A tryptophan, its broad aromatic ring carried on a loop, is the most distinctive residue at this site on a PAS domain-containing protein from Alphaproteobacteria. Nearby are a phenylalanine-rich strand and helices bearing acidic side chains.

Target sequence: MSIDIADLFDGSAAAPTADRRITNRLMESWARADRDRFPSWASLQNHDLGDDWNWIFVVDLARSVGFPCFTFLGDKLAKLSDVYLSGSEDWTVSLLEKVTNDVFDAAAVEGPLDRDDVLTLCDGRRLLVRAVTLPLADDGQIISHAIGAVNGRFATNAKARLVAIK

Starting sequence of the 76-residue minibinder: REEKVKELRERIDEALGIDPDEKRAHIIVVVQDGKITIYYSSKKKSYKVELNSEEEDEVTIEQKEKARKLLEEILQ

Co-folded model of the target and the binder:
């Protein structure tokens, strides 16, 4: 039933721009969007981000009252909900939860948040993740949502395992 | 707030027929274009349920109706 997540990330790693291509493209789209203090989701959803939409999420901050309430969830990101991190004593922490964790912090800072992370999955693979999270405001003034994008690639860990053994 | 969160989650689990002994499964709610989709994930299984759909894969239509009404009430 589960899709091998290595296949999911292969396409995102091949994007034609800089190393953080999906995250940079969303940041640029957010920066150029029509806005007062913050752009709205209504403004951004019309931007042509092509396949990047599969790796983008939008969270309704007011409605996230015990579980994330997404106004939009890209198909590739949705598949991360059944992938778990190694070493968690609370095995309900999924990769999706981890990579979308900055939504409230972005609202509190009232600005873009970047996060680089190295996550170890339950199968032992190490995933290099870059995520960006950006505030949105339905009325242009009071932050009501957060939009984010996730870029990831697996680390080449054959040599790292040999070194750790030694 | 944590007690209210736990209560809401238990109501959703009951509506969808999720085994209460199934460990802390993730649910993710997507509300788009007036439709509600739930992504359920646990260590044992995961599935996607479109609550406005008439298909019965992982849950019955009755379970979908129950969950949809609950979420529409909570997300107002």
């Amino acid at each position: 039933m589960s899709i091998d997540i290595a296949d999911l990330f292969d396409g995102s790693a091949a994007a034609p721009t800089a190393d953080r291509r999906i995250t940079n493209r969303l940041m640029e789209s957010w920066a150029r969007a029509d806005r007062d203090r913050f752009p709205s989701w209504a403004s951004l959803q019309n931007h042509d981000l092509g396949d990047d939409w599969n790796w983008i999420f939008v969270v309704d901050l007011a409605r996230s009252v015990g579980f994330p309430c997404f106004t939009f969830l890209g198909d590739k990101l949705a598949k991360l909900s059944d992938v778990y991190l190694s070493g968690s004593e609370d095995w309900t922490v999924s990769l999706l939860e981890k990579v979308t964790n900055d939504v409230f912090d972005a609202a509190a800072v009232e600005g873009p948040l970047d996060r680089d992370d190295v996550l170890t999955l339950c199968d032992g693979r190490r995933l290099l993740v870059r995520a960006v999270t950006l505030p949105l405001a339905d009325d242009g003034q009071i932050i009501s949502h957060a939009i984010g994008a996730v870029n990831g690639r697996f680390a080449t860990n054959a040599k790292a395992r040999l070194v750790a053994i030694k | 707030r944590e007690e209210k969160v736990k209560e809401l989650r238990e109501r959703i689990d009951e509506a969808l027929g999720i085994d209460p002994d199934e460990k802390r499964a993730h649910i993710i709610v997507v509300v788009q274009d007036g439709k509600i989709t739930i992504y359920y994930s646990s260590k044992k299984k995961s599935y996607k349920v479109e609550l406005n759909s008439e298909e019965e894969d992982e849950v019955t239509i009755e379970q979908k109706e129950k969950a949809r009404k609950l979420l529409e009430e909570i997300l107002q």

All structures and effects on binding described here come from computation, not from measurement. Each candidate is made from the best design so far, called the template, and compared with it. Substitutions are always in the binder.

## Candidate 1

What happens with arginine in place of His26, a loop residue with no assignable contacts because the starting design cannot be placed reliably on the target?

The substitution is computed to be favorable, and this candidate becomes the template. Arg26 lies against the target's Trp91 and forms a salt bridge with Glu97. Its long, positively charged side chain probably helps anchor the binder by suiting both ring and acid.

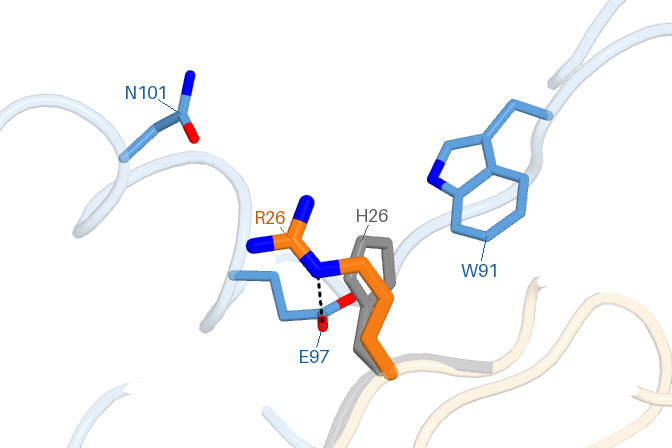
Arginine in place of His26 near the target's Trp91, Glu97 and Asn101, with the old side chain gray, the new one orange and target residues blue. These views use one predicted model apiece and draw its polar contacts as dashes; the text follows the consensus of the predictions, so the two can differ.

## Candidate 2

Arg24, in the same loop, also rests on the target's Trp91. How does glutamine fare there?

It is computed to be neutral, so the template stays. Gln24 only grazes the target's Thr92, and the binder's Gln32 loses a hydrogen bond to the backbone of the target's Leu73. Neither original contact seems essential.

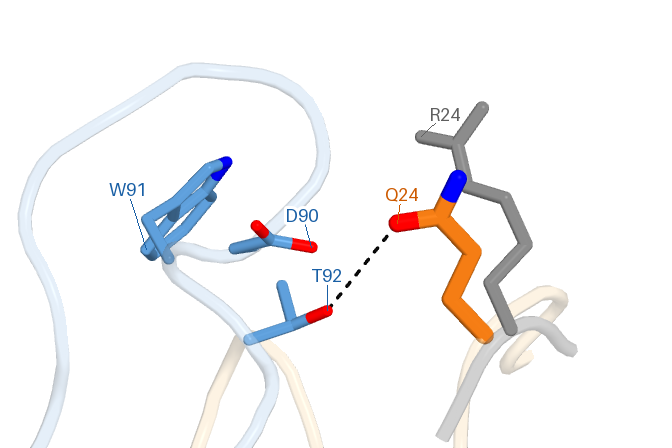
Glutamine in place of Arg24, with the target's Asp90, Trp91 and Thr92.

## Candidate 3

What about alanine in place of Leu71, which reaches from the second helix to the target's Phe67?

This is computed to be unfavorable, and the binder's placement becomes uncertain. A methyl group is probably too short to cover the ring as leucine does.

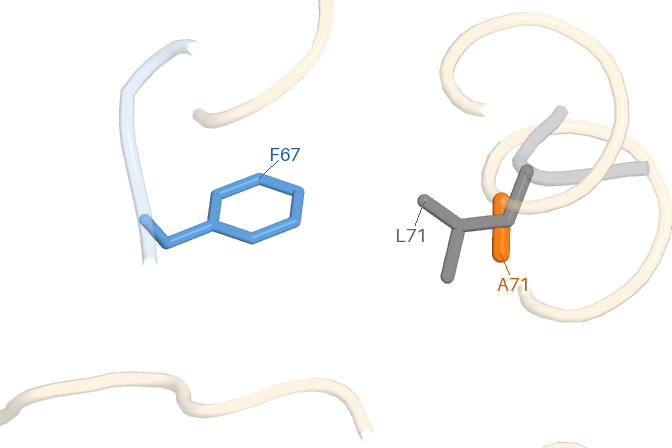
Alanine in place of Leu71, with the target's Phe67.

## Candidate 4

Ser42, on the second strand, just brushes the target's Thr92. What does asparagine do in its place?

The computed effect is negligible, and the template is unchanged. Asn42 brushes the target's Trp91 instead. The binder's Ser41 gains a hydrogen bond to the target's Tyr84 while Gln32 loses its bond to Leu73, possibly an even trade.

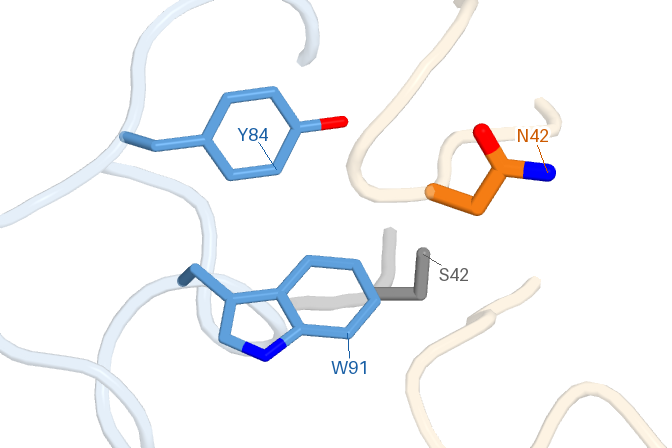
Asparagine in place of Ser42, with the target's Tyr84 and Trp91.

## Candidate 5

Leu75, in the second helix, contacts the target's Arg63 and Cys69, and its backbone hydrogen-bonds to Arg63. How does asparagine compare?

The exchange is computed to be unfavorable, leaving no dependable model of the complex. Asparagine is near leucine in size but polar, which suggests that this spot prefers a hydrophobic side chain.

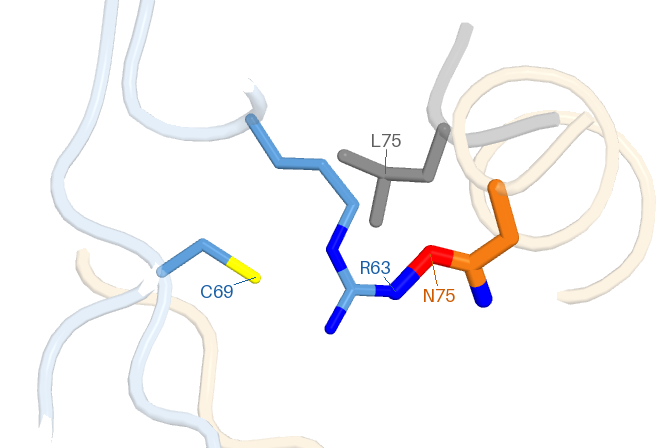
Asparagine in place of Leu75, with the target's Arg63 and Cys69.

## Candidate 6

Arg1 has no lasting target contact, while Ile27, in a loop, leans on the target's Phe67. What follows from glycine in place of Arg1 together with glutamate in place of Ile27?

The pair is computed to be strongly unfavorable, with no clear binding arrangement. A negative charge against a nonpolar ring is the likelier cause, though neither substitution is tested alone.

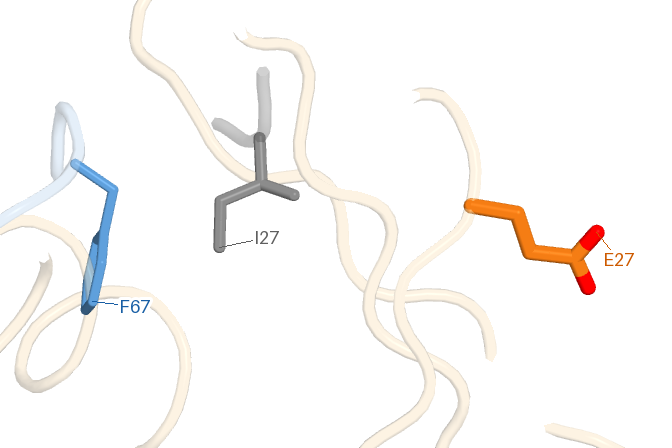
Glutamate in place of Ile27, with the target's Phe67.

## Candidate 7

Leu71 meets the target's Phe67, and Leu75 its Arg63 and Cys69. What if arginine stands in place of Leu71 and threonine in place of Leu75?

Together they are computed to be strongly unfavorable, and the binder cannot be positioned reliably. Both make a nonpolar helix face more polar, but this candidate cannot separate their effects.

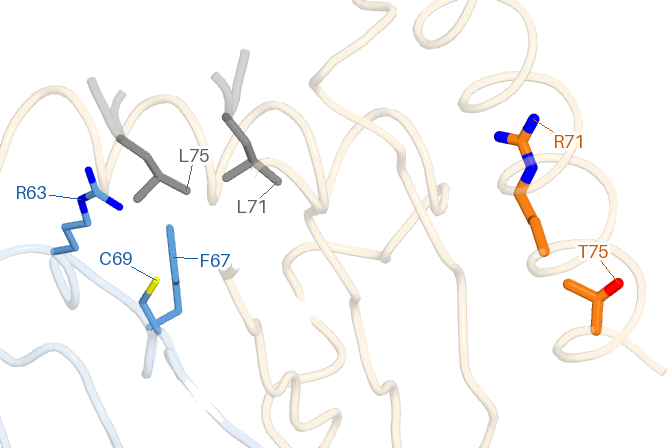
Arginine in place of Leu71 and threonine in place of Leu75, with the target's Arg63, Phe67 and Cys69.

## Candidate 8

How does isoleucine in place of Leu71 suit the contact with the target's Phe67?

It is computed to be unfavorable, and the model of the complex becomes doubtful. Isoleucine has leucine's size and greasiness but branches closer to the backbone, so shape appears to matter here.

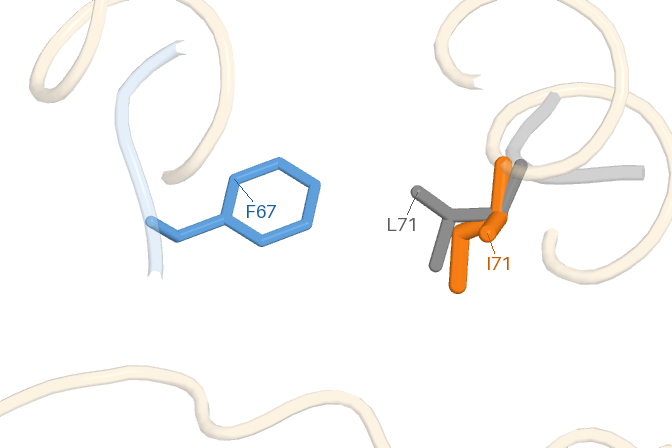
Isoleucine in place of Leu71, with the target's Phe67.

## Candidate 9

Val5, in the first helix, touches the target's Val65 and Gly66. What is the effect of isoleucine there?

The substitution is computed to be neutral and is not kept. Ile5 touches only Val65, and the binder's Leu75 loses contact with the target's Cys69. Extra hydrophobic bulk seems to add little.

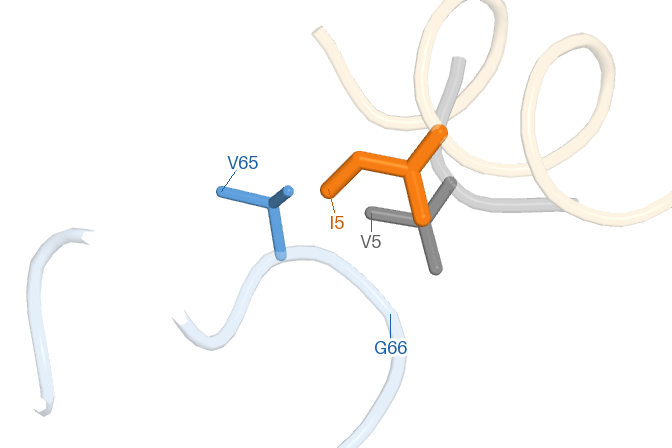
Isoleucine in place of Val5, with the target's Val65 and Gly66.

## Candidate 10

What does arginine in place of Leu71, beside the target's Phe67, do on its own?

Alone it is computed to be strongly unfavorable, with no trustworthy placement, so it could account for the large loss in candidate 7. The charged group probably fits poorly among the hydrophobic residues around the ring.

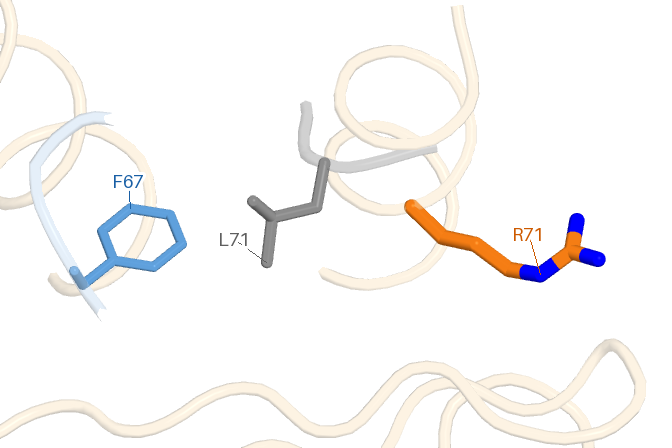
Arginine in place of Leu71, with the target's Phe67.

## Candidate 11

Gln32, on the first strand, lies against the target's Phe72 and hydrogen-bonds to the backbone of Leu73. What comes of phenylalanine in its place?

The result is computed to be unfavorable, and the binder's position is unresolved. Phenylalanine cannot make that hydrogen bond, but candidates 2 and 4 lose it without penalty, so the ring's bulk may be the greater problem.

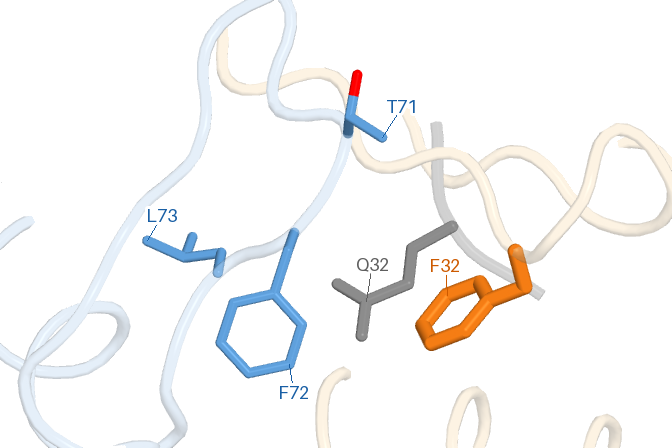
Phenylalanine in place of Gln32, with the target's Thr71, Phe72 and Leu73.

## Candidate 12

Ile27 touches the target's Phe67, and Leu75 its Arg63 and Cys69. How does the binder fare with valine in place of Ile27 and glutamine in place of Leu75?

This combination is computed to be unfavorable and yields no reliable complex. Glutamine may share the drawback of asparagine at position 75, although the shorter valine could also contribute.

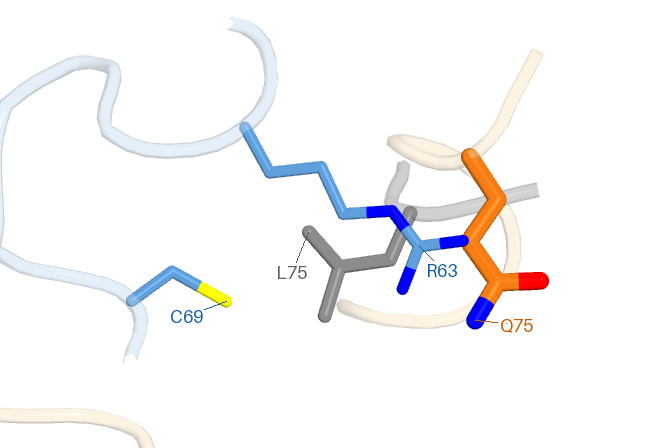
Glutamine in place of Leu75, with the target's Arg63 and Cys69.

## Candidate 13

What about serine in place of Ala25, a loop residue with no persistent target contact?

Serine is computed to be favorable and enters the template. Ser25 meets the target's Thr92, while the binder's Lys23 gains contact with Trp91 and Thr92, and its Ser41 with Tyr84. Contacts from the binder's Val5 to Val65, and from its Gln32 and Tyr39 to Leu73, disappear. The small polar side chain may let the two loops settle closer together.

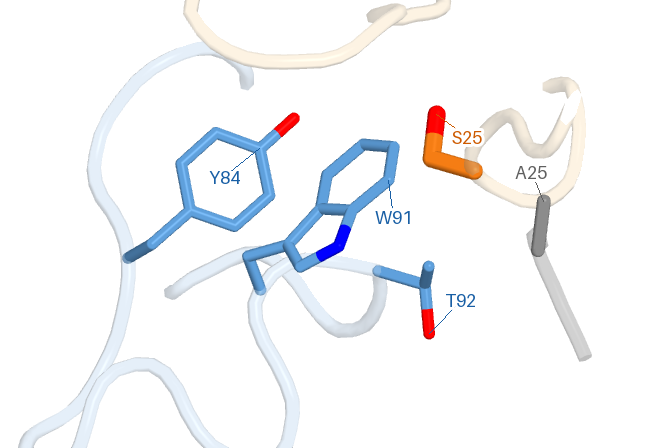
Serine in place of Ala25, with the target's Tyr84, Trp91 and Thr92.

## Candidate 14

Ser25 now touches the target's Thr92, and Ile27 its Phe67. What happens with threonine in place of Ser25 and phenylalanine in place of Ile27?

The two are computed to be strongly unfavorable, and the placement is no longer dependable. Both add bulk and may crowd the loop, though either could be responsible.

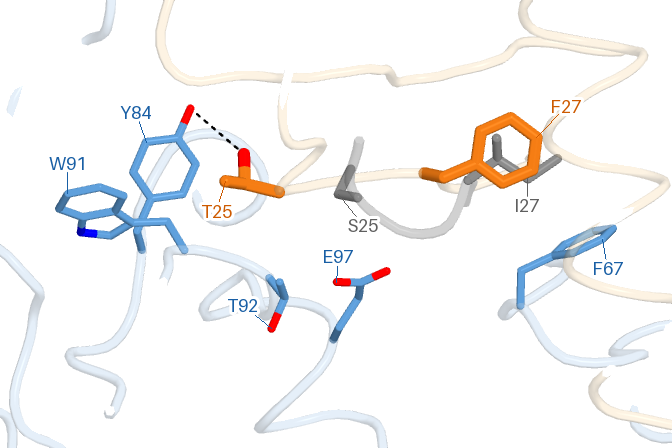
Threonine in place of Ser25 and phenylalanine in place of Ile27, with the target's Phe67, Trp91, Thr92 and Glu97.

## Candidate 15

Leu8, in the first helix, contacts the target's Val65. Leu75 contacts its Arg63, Phe67 and Cys69, with a backbone hydrogen bond to Arg63. What do asparagine in place of Leu8 and phenylalanine in place of Leu75 do together?

They are computed to be favorable, and both pass into the template. Asn8 has no stable contact, Phe75 keeps all three neighbors without the hydrogen bond, and the binder's Lys44 reaches the target's Trp91. The larger ring may fill the patch better, but its share of the gain is not isolated.

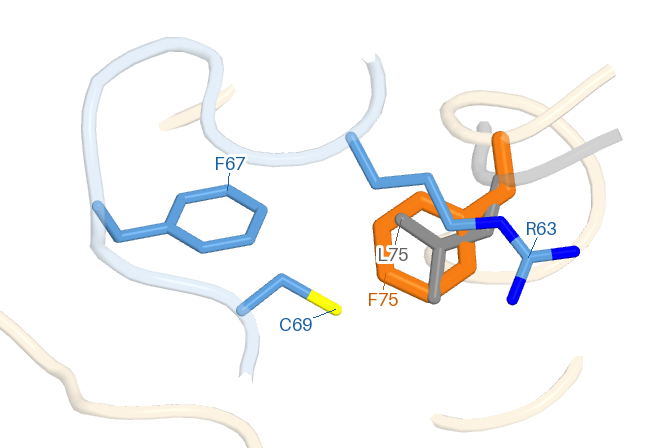
Phenylalanine in place of Leu75, with the target's Arg63, Phe67 and Cys69.

## Candidate 16

In this template Arg26 only skims the target's Gly66, Thr92 and Glu97, while Phe75 rests on Arg63, Phe67 and Cys69. What about lysine in place of Arg26 with leucine in place of Phe75?

The pairing is computed to be unfavorable. Lys26 merely grazes Glu97, Leu75 keeps the three neighbors and regains the backbone hydrogen bond, and the binder's Lys23 loses Trp91 and Thr92. Losing either arginine's broad tip or the aromatic ring could explain the decline.

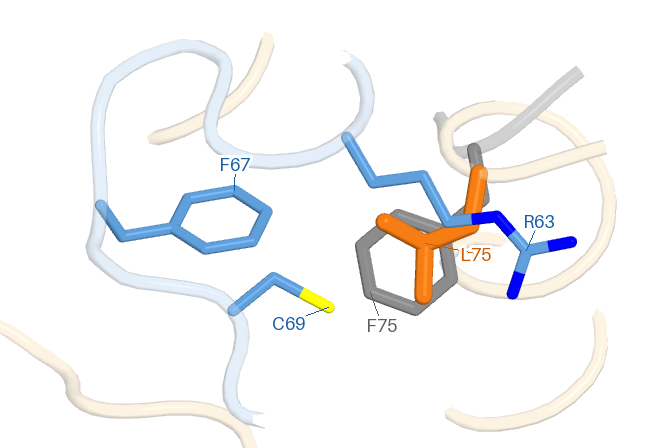
Leucine in place of Phe75, with the target's Arg63, Phe67 and Cys69.

## Candidate 17

Val5 now touches only the target's Gly66, and Val65 lies next to that in the same loop; Ile38, on the binder's second strand, has no regular target contact. How do lysine in place of Val5 and valine in place of Ile38 perform?

Jointly they are computed to be favorable, giving a new template. Lys5 spans Val65 and Gly66, while Val38 still makes no regular contact. The binder's Asn8 gains a hydrogen bond to the backbone of Val65, and Leu71 regains Phe67. The binder's Lys23, Val29 and Ser41 lose their links to Thr92, Cys69 and Tyr84, respectively. The first helix may sit better, though neither substitution can take sole credit.

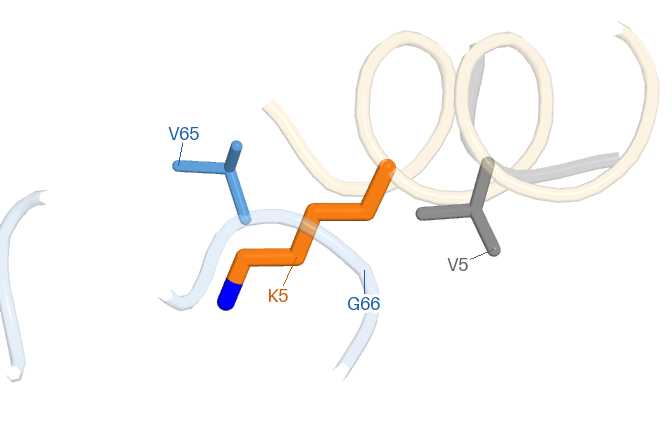
Lysine in place of Val5, with the target's Val65 and Gly66.

## Candidate 18

Ser41, on the second strand, hydrogen-bonds to the target's Glu97, and Phe75 lies against Arg63, Phe67 and Cys69. What results from glutamine in place of Ser41 and leucine in place of Phe75?

The outcome is computed to be unfavorable, so the template stands. Gln41 trades Glu97 for contact with Tyr84 and a hydrogen bond to Ser94. Leu75 keeps the three neighbors and adds its backbone bond to Arg63, and the binder's Arg24 meets the target's Trp91. These gains do not explain the loss. A second decline with Leu75 hints at a preference for phenylalanine, without proving it.

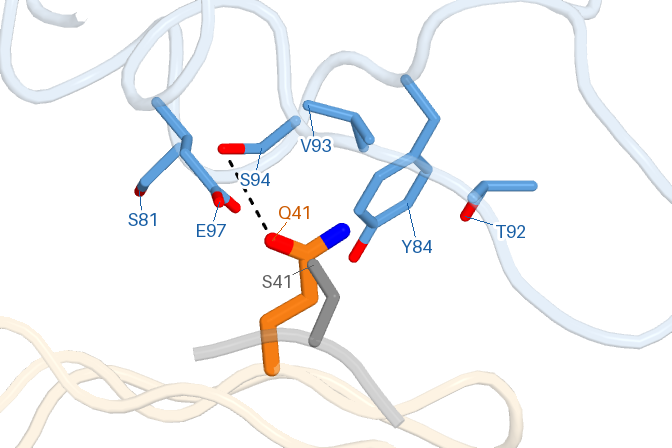
Glutamine in place of Ser41, with the target's Tyr84, Ser94 and Glu97.

## What the target wants

Candidate 17 is the best design overall, computed to be far more favorable than the start and modelled with a well-defined interface. It carries Lys5, Asn8, Ser25, Arg26, Val38 and Phe75.

Its sequence: REEKKKENRERIDEALGIDPDEKRSRIIVVVQDGKITVYYSSKKKSYKVELNSEEEDEVTIEQKEKARKLLEEIFQ

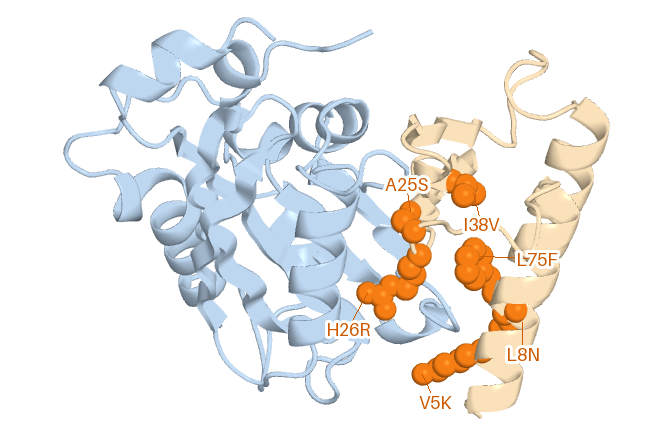
The final complex, with the target pale blue, the binder pale orange and side chains that differ from the start as orange spheres.

The predictions favor a binder that pairs a strand with the target's, as Val29 and Val31 do through backbone hydrogen bonds to the target's Pro68 and Phe70. Alongside, the binder's Ile28 and Val30 supply nonpolar contact with Phe70.

They also favor hydrophobic cover for the target's Phe67, provided by the binder's Ile12, Ile27, Val29, Leu71 and Phe75. Leucine beats every alternative tried at position 71, and position 75 appears to suit a large nonpolar side chain, probably best an aromatic one.

Polar contacts surround this core. Arginine is favored at binder position 26, where it finally touches the target's Pro68, hydrogen-bonds to Asn101 and forms a salt bridge with Asp105. The binder's small Ser25 and Ser41 hydrogen-bond to Glu97, its Lys23 and Lys44 lie against Trp91, and its Lys5 and Asn8 engage Val65.

The predictions argue against alanine, isoleucine and especially arginine at binder position 71, polar side chains at 75 and phenylalanine at 32. Replacing Ile27 also looks risky, although that evidence comes only from paired substitutions.